# Fitting a nanobody to a Bacteroidota histidine kinase

The target, a histidine kinase from Bacteroidota or one domain of it: MNKNGEIIIIEDDADDQFILEEAFEVLGYSNARRYFPDGEVALEYLHSTDKLPFLILSDINLPRLSGFELREKLNNDAELKLKCIPYLYFTTALNHKVVIDAYSTSAQGFFVKPNNFDELRDTLRVIMDYWTKCAAPNNF

The starting nanobody: DVQLQESGGGLVQAGGSLRLSCAASGSLLSGFIVGWWRQAPGKEREFVARISALGRIALADSVKGRFTISIDSAENTLALQMNRLKPEDTAVYYCFARNFRHYWGQGTQVTVSS

Computed backbone of the complex, before any changes:
Amino acid sequence: MNKNGEIIIIEDDADDQFILEEAFEVLGYSNARRYFPDGEVALEYLHSTDKLPFLILSDINLPRLSGFELREKLNNDAELKLKCIPYLYFTTALNHKVVIDAYSTSAQGFFVKPNNFDELRDTLRVIMDYWTKCAAPNNF
Amino acid sequence: DVQLQESGGGLVQAGGSLRLSCAASGSLLSGFIVGWWRQAPGKEREFVARISALGRIALADSVKGRFTISIDSAENTLALQMNRLKPEDTAVYYCFARNFRHYWGQGTQVTVSS
Repeated sequence: MNKNGEIIIIEDDADDQFILEEAFEVLGYSNARRYFPDGEVALEYLHSTDKLPFLILSDINLPRLSGFELREKLNNDAELKLKCIPYLYFTTALNHKVVIDAYSTSAQGFFVKPNNFDELRDTLRVIMDYWTKCAAPNNF
Repeated sequence: DVQLQESGGGLVQAGGSLRLSCAASGSLLSGFIVGWWRQAPGKEREFVARISALGRIALADSVKGRFTISIDSAENTLALQMNRLKPEDTAVYYCFARNFRHYWGQGTQVTVSS
């Protein structure tokens, strides 16, 4: 994990991308945000980039390739798996089965999109602070 | 969640002014992107104005210089001041608030006669 690396955000709704960007602006982290509208475009970027992302924040309900399907492709890709990029779900859908399914498949975090901006900012701060302090393969 | 109720619509002659108001209950507007959309007969809803969560204002090109958007945090209301109205401004005006969920008012009719 590269502490100064990009935050990869996979979110198909342009207004949701805008809300996320405003929250990151308030928080003041130097990490660049890179937004993708679907999992296939994100996967192509991850294969082609020479940069090491800080983490991936993905919605589950995405066009063409769901957040769960993207996670599976990353886990099954020998090259991308070795990059050890934290993969977190960030989604509006909350039900007990979806949460169990995410953690049963080794999710590194499952977060429900908050109802207001202050809660969003606080949630993103927790995510950023946790992974910034983590000992990770790329952070030695 | 938040409930939104518009007021201030009506009939006005071209060149006139109206002030729309949107009262919010259930939550404070300060935590949302808030604004106005409008829908003319036979057309799709179109963006009019918004204030982002950080207070950034955006206006549609067709209303720049004529419309002003503001929040009254003490009264928890959103306002749209509409000046130099044109017949093309005739529409139902909808207040909206959003974060990852969308909340809409019921709409208020604005009719601008030539």

On the target, the site combines helical acidic residues (Asp15, Asp16, Glu22, Glu25), nonpolar residues (Phe18, Ile19, Leu20, Val26, Phe90), and a stretch from Lys113 to Leu120 that passes from loop into helix. Numbering is sequential along each chain, rather than by an antibody scheme.

Every structure and binding effect here is computed, not measured. Each trial mutates the best design so far, initially the starting nanobody, and is judged against it.

## The CDR3 and CDR2 contacts

Q: Trial 1 puts tyrosine in place of the binder's Phe100, a CDR3 residue nestled among target Asp16, Ile19, Leu20, Phe90, Lys113, Pro114 and Leu120. Which word fits the predicted binding, stronger or weaker?

A: Much weaker, and no reliable pose emerges. This largely nonpolar pocket probably accommodates the added hydroxyl poorly.

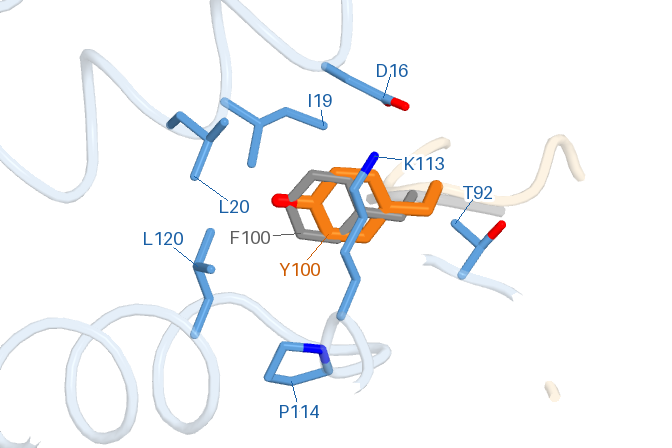
Tyrosine (new, orange) in place of Phe100 (old, gray), with target residues in blue, including Ile19, Leu20 and Leu120. Dashes in these pictures mark polar contacts in a single prediction; the text counts only contacts that most of the models share.

Q: Trial 2 puts tryptophan in place of that same Phe100 and tyrosine in place of CDR2's Ser52, which touches target Phe18 and hydrogen-bonds to Glu22. Does this strengthen or weaken the modelled complex?

A: It weakens it. Tyr52 keeps Phe18 but loses the hydrogen bond. Trp100 occupies the pocket and bonds to the target's Pro114 backbone, but loses Phe90. Either larger side chain could be responsible.

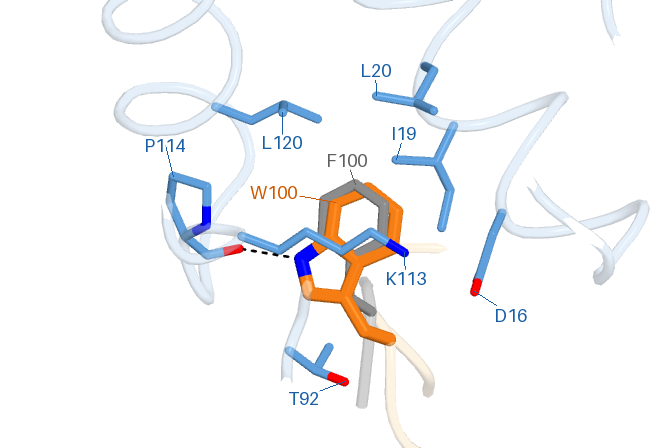
Tryptophan in place of Phe100, with target Ile19, Thr92 and Pro114.

Q: Trial 3 puts tyrosine in place of CDR2's Arg50, which only grazes target Phe18. In the model, does the complex tighten or loosen?

A: It loosens. Tyr50 also just grazes Phe18, so the contacts offer no explanation. Losing a positive charge near an acidic surface may matter.

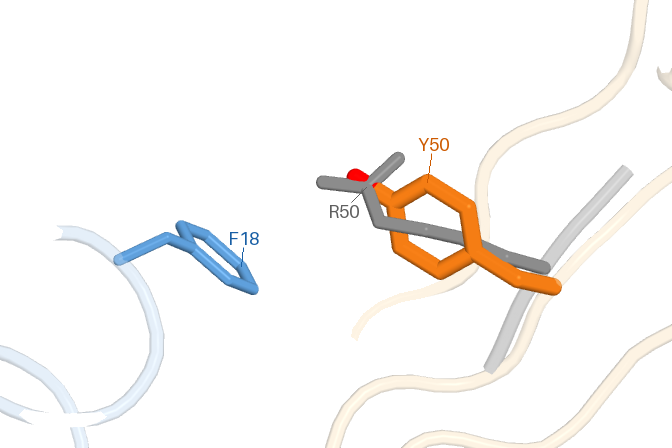
Tyrosine in place of Arg50, with target Phe18.

Q: Trial 4 combines tyrosine in place of the pocket-filling Phe100 with lysine in place of CDR2's Arg56, which forms salt bridges with target Glu22 and Glu25. How does predicted affinity change?

A: It falls steeply, leaving the pose uncertain. Tyr100 alone does likewise, so we learn little about the lysine.

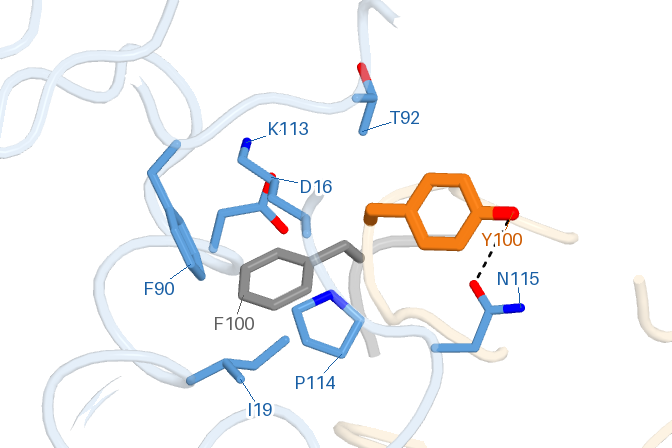
Tyrosine in place of Phe100, with target Asp16, Phe90 and Lys113.

Q: Trial 5 puts tyrosine in place of Ser52 and asparagine in place of Arg56, changing two partners of target Glu22. Would you expect a gain or a loss for binding?

A: A large predicted loss, without a dependable structure. Disturbing two polar links to the acidic helix together is a plausible cause.

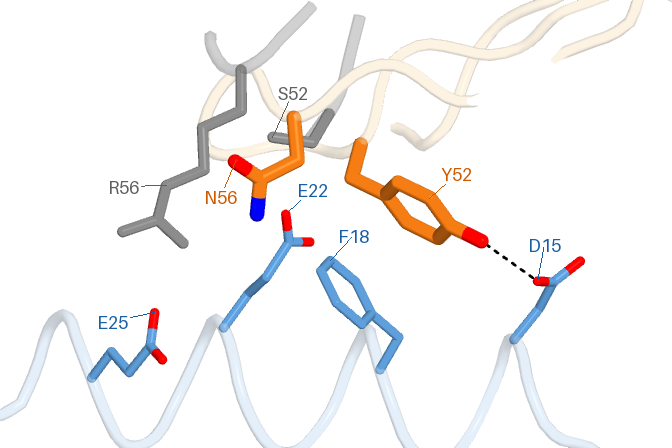
Tyrosine in place of Ser52 and asparagine in place of Arg56, with target Phe18, Glu22 and Glu25.

## The CDR1 loop

Q: Trial 6 puts phenylalanine in place of Gly31, whose backbone hydrogen-bonds to that of target Phe117, and lysine in place of Ile33, which rests against target Phe18 and Ile19. Is predicted binding stronger or weaker?

A: Far weaker, and the binder cannot be placed with confidence. A charge against nonpolar residues may be costly, though the new ring could also contribute.

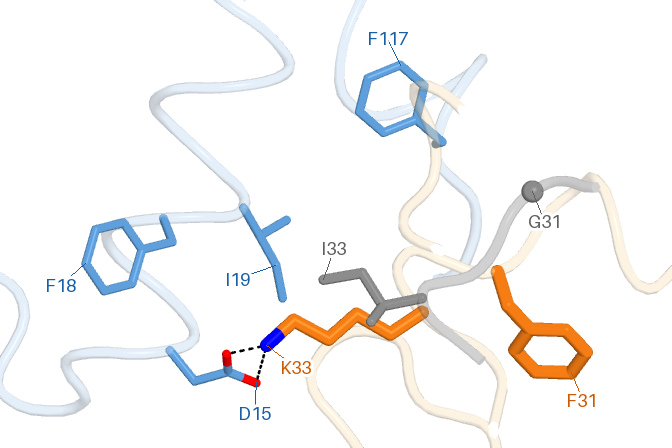
Phenylalanine in place of Gly31 and lysine in place of Ile33, with target Phe18, Ile19 and Phe117.

Q: Trial 7 puts tryptophan in place of Phe32, which brushes target Asn115. Does this strengthen or weaken the modelled complex?

A: Neither, to speak of, so Phe32 stays. Tryptophan makes the same glancing contact, and its extra surface apparently goes unused.

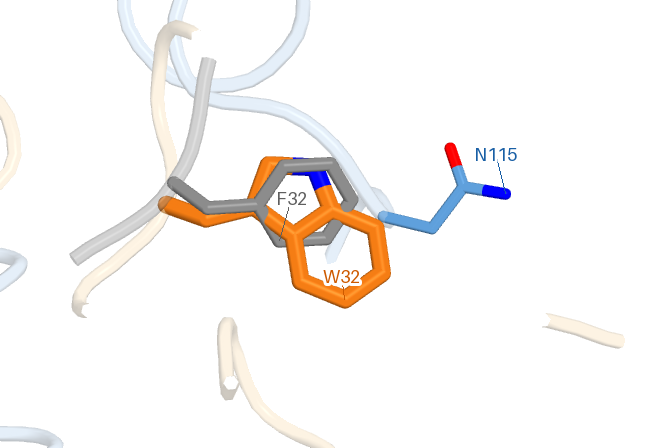
Tryptophan in place of Phe32, with target Asn115.

Q: Trial 8 puts proline in place of Gly31, the partner of target Phe117, and leucine in place of Ile33, beside target Phe18 and Ile19. Does the computed complex tighten or loosen?

A: It stays about the same, and neither mutation is kept. Proline, lacking an amide hydrogen, makes no backbone bond. Leu33 keeps both neighbors and adds target Asp15, while binder Phe32 reaches target Ile19, Asn116 and Phe117. Gains and losses may cancel.

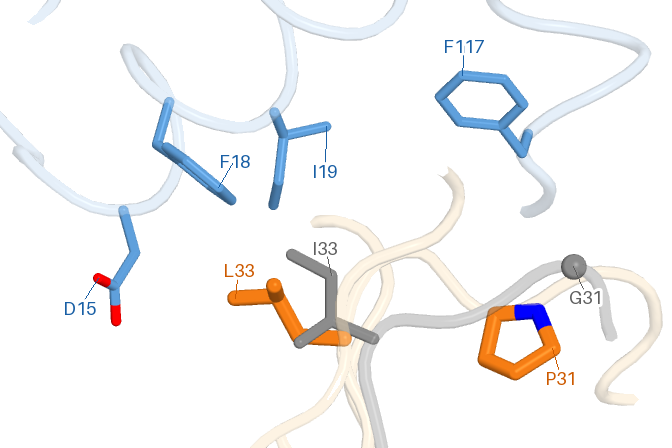
Proline in place of Gly31 and leucine in place of Ile33, with target Asp15, Phe18, Ile19 and Phe117.

Q: Trial 9 puts asparagine in place of Ser30, which has no lasting target contact, and leucine in place of Gly31, bonded to target Phe117. What happens to predicted affinity?

A: It rises, and both mutations carry forward. Asn30 takes over the backbone bond and lies against target Asn116, while Leu31 makes no consistent contact. Binder Phe32 gains the same neighbors as in trial 8. Adding packing while preserving the backbone bond may explain the benefit.

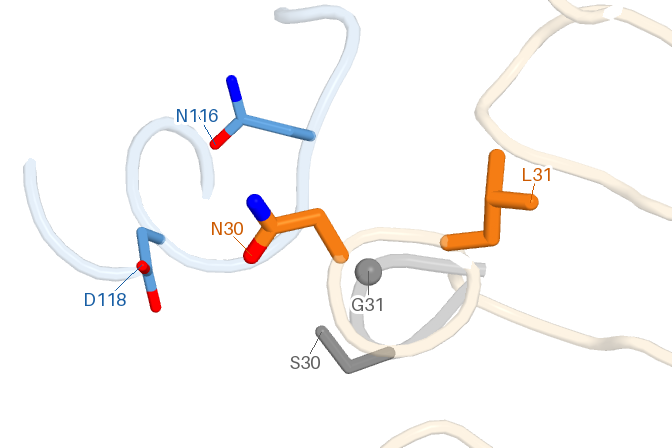
Asparagine in place of Ser30 and leucine in place of Gly31, with the old binder overlaid on the new pose beside target Asn116 and Asp118.

## The acidic helix and the Asn115 loop

Q: Trial 10 puts asparagine in place of Arg56, the salt-bridge partner of target Glu22 and Glu25. Is that a gain or a loss for predicted binding?

A: A loss. Asn56 manages only a hydrogen bond to Glu22, and binder Ala53 loses its backbone bond to that glutamate. Arginine's charge and reach both seem useful.

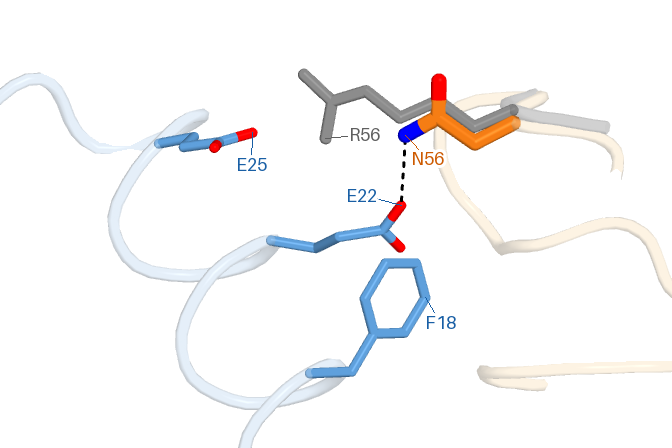
Asparagine in place of Arg56, with target Phe18, Glu22 and Glu25.

Q: Trial 11 puts leucine in place of Phe32, now touching target Ile19, Asn115, Asn116, Phe117 and Leu120, and serine in place of CDR3's Asn99, which hydrogen-bonds to the Asn115 backbone. Is modelled binding stronger or weaker?

A: Weaker. Leu32 gives up Asn115 and Leu120, while Ser99 touches Asn115 without bonding. The missing hydrogen bond is a reasonable suspect, but neither mutation is tested alone.

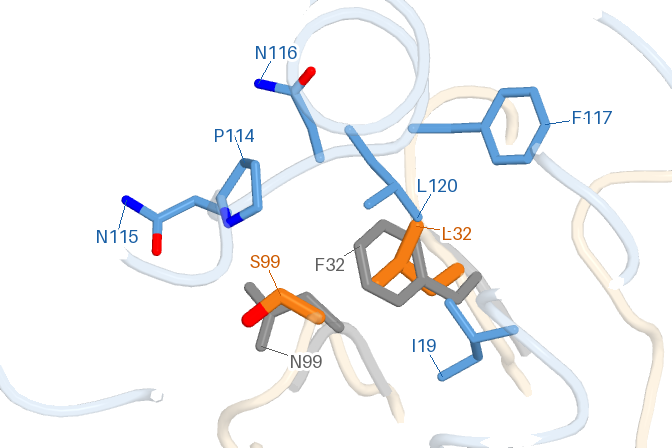
Leucine in place of Phe32 and serine in place of Asn99, with target Ile19, Asn115 and Phe117.

Q: Trial 12 puts proline in place of Ser52, bonded to target Glu22, and histidine in place of Phe100, in the pocket by target Phe90. Does the predicted complex strengthen or weaken?

A: It weakens greatly, and its geometry is unresolved. Proline lacks serine's hydroxyl and histidine is more polar than phenylalanine, so either could hurt.

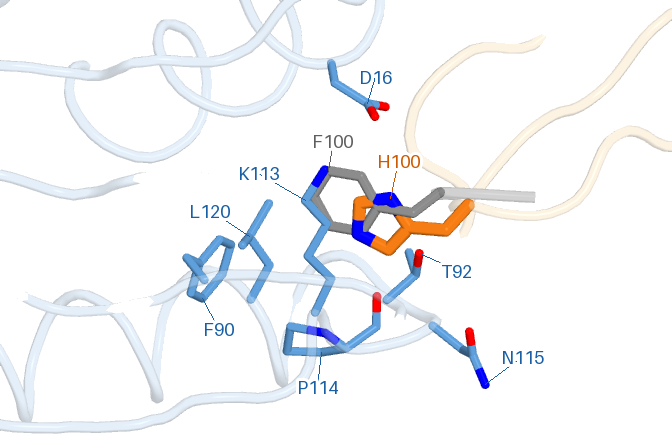
Histidine in place of Phe100, with target Phe90, Pro114 and Leu120.

Q: Trial 13 puts glutamine in place of Ser52 and phenylalanine in place of Leu54. Both original residues hydrogen-bond to target Glu22, Leu54 through its backbone, and Leu54 also touches target Val26 and Phe117. Does the modelled complex tighten or loosen?

A: It loosens sharply, with no trustworthy pose to inspect. Larger side chains may crowd CDR2 against the helix.

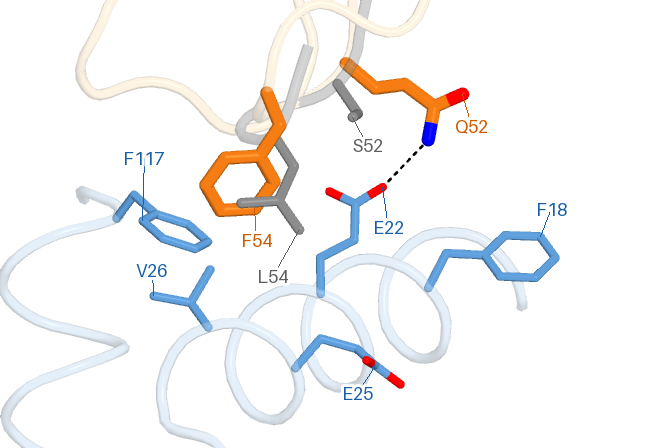
Glutamine in place of Ser52 and phenylalanine in place of Leu54, with target Phe18, Glu22 and Val26.

Q: Trial 14 puts methionine in place of Leu54, beside target Val26 and Phe117, and threonine in place of the salt-bridging Arg56. How does predicted affinity respond?

A: It falls a long way. Met54 loses Phe117. Thr56 touches target Phe18 and hydrogen-bonds to Glu22, but the salt bridges vanish, as do the backbone bonds from binder positions 53 and 54. Eroding this polar network probably matters.

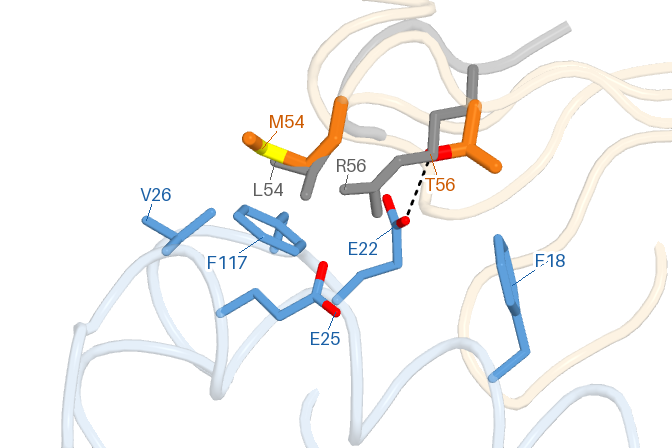
Methionine in place of Leu54 and threonine in place of Arg56, with target Glu22, Glu25 and Phe117.

Q: Trial 15 puts threonine in place of Asn99, which touches target Asn115 and bonds to its backbone. Would this be a gain or a loss for computed binding?

A: A gain, and Thr99 joins the best design so far. It still touches and hydrogen-bonds to Asn115, so the contacts explain little. Its branched side chain may hold a bonding position more steadily.

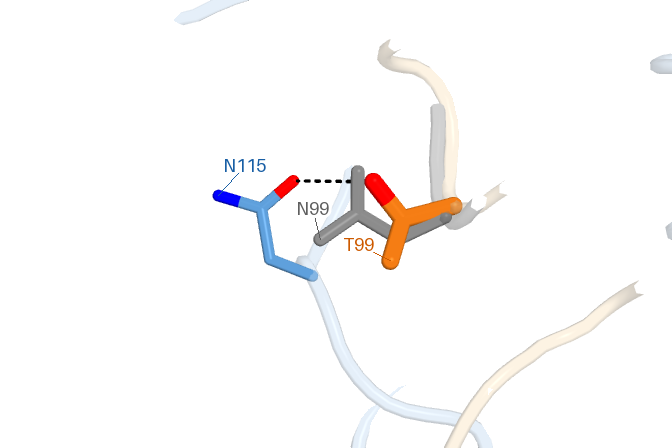
Threonine in place of Asn99, with target Asn115.

Q: Trial 16 puts alanine in place of Phe32, lying against target Ile19 and the Asn115 region, and asparagine in place of CDR2's Ala58, which has no regular target contact. Is predicted binding stronger or weaker?

A: Stronger, and both are kept. Ala32 touches only Ile19, and Asn58 finds no steady partner. Binder Asn30, however, gains hydrogen bonds to target Asn116 and the Asp118 backbone. Removing the ring may let CDR1 settle, though Asn58 could contribute indirectly.

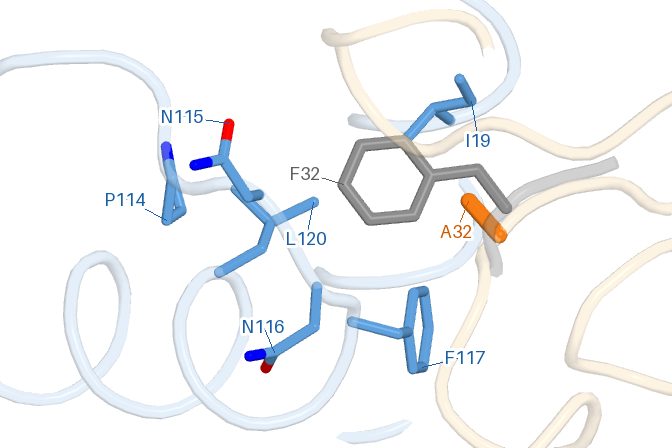
Alanine in place of Phe32, with target Ile19, Asn116 and Phe117.

Q: Trial 17 puts arginine in place of both Ser52, which contacts target Phe18 and Glu22, and Leu54, now against target Glu22, Glu25 and Val26. Does this strengthen or weaken the modelled complex?

A: It weakens it severely. Arg54 forms a salt bridge with Glu25, but both positions lose their bonds to Glu22, and binder Asn30 loses its newest hydrogen bonds. Complementary charge apparently cannot replace a close fit.

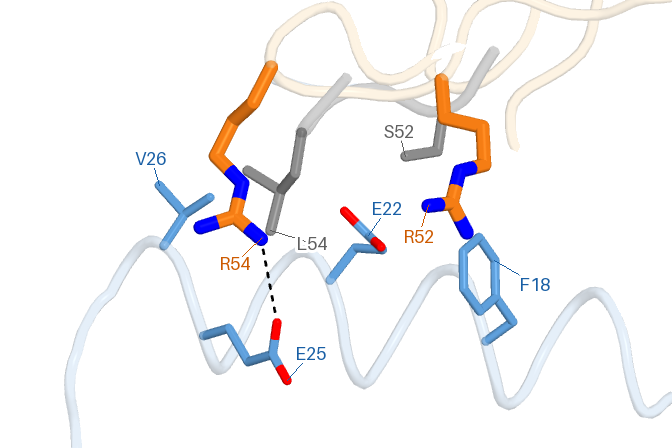
Arginine in place of both Ser52 and Leu54, with target Phe18, Glu22, Glu25 and Val26.

## The whole interface

The best design overall comes from trial 16 and carries Asn30, Leu31, Ala32, Asn58 and Thr99. Its interface is confidently modelled, and its predicted binding is far better than the starting nanobody's.

Its sequence: DVQLQESGGGLVQAGGSLRLSCAASGSLLNLAIVGWWRQAPGKEREFVARISALGRINLADSVKGRFTISIDSAENTLALQMNRLKPEDTAVYYCFARTFRHYWGQGTQVTVSS

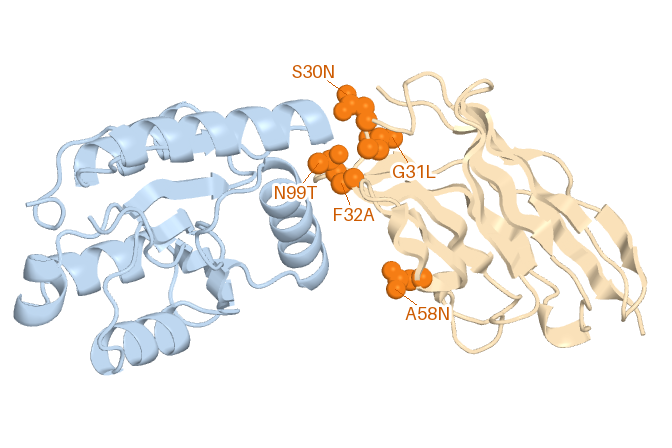
The final complex, with the target pale blue, the binder pale orange and the mutated side chains as orange spheres.

What does this target want from a binder? In CDR3, the predictions favor phenylalanine at 100 for the nonpolar pocket and threonine at 99 to bond with target Asn115. Binder Arg98, never varied, pairs with target Asp15 and Asp16.

In CDR2, they favor small, polar Ser52, nonpolar Leu54 and long, positive Arg56 around target Glu22, plus Arg50, which pairs with target Asp15 in the final model. In CDR1, they favor hydrogen-bonding Asn30 alongside Leu31 and a small Ala32, with an aliphatic residue at 33 against target Phe18 and Ile19.

The predictions discourage more polar rings at 100 and removing the charge at 50 or 56. Bulk at 52 and lysine at 33 also look unpromising, although both appear only in paired mutations.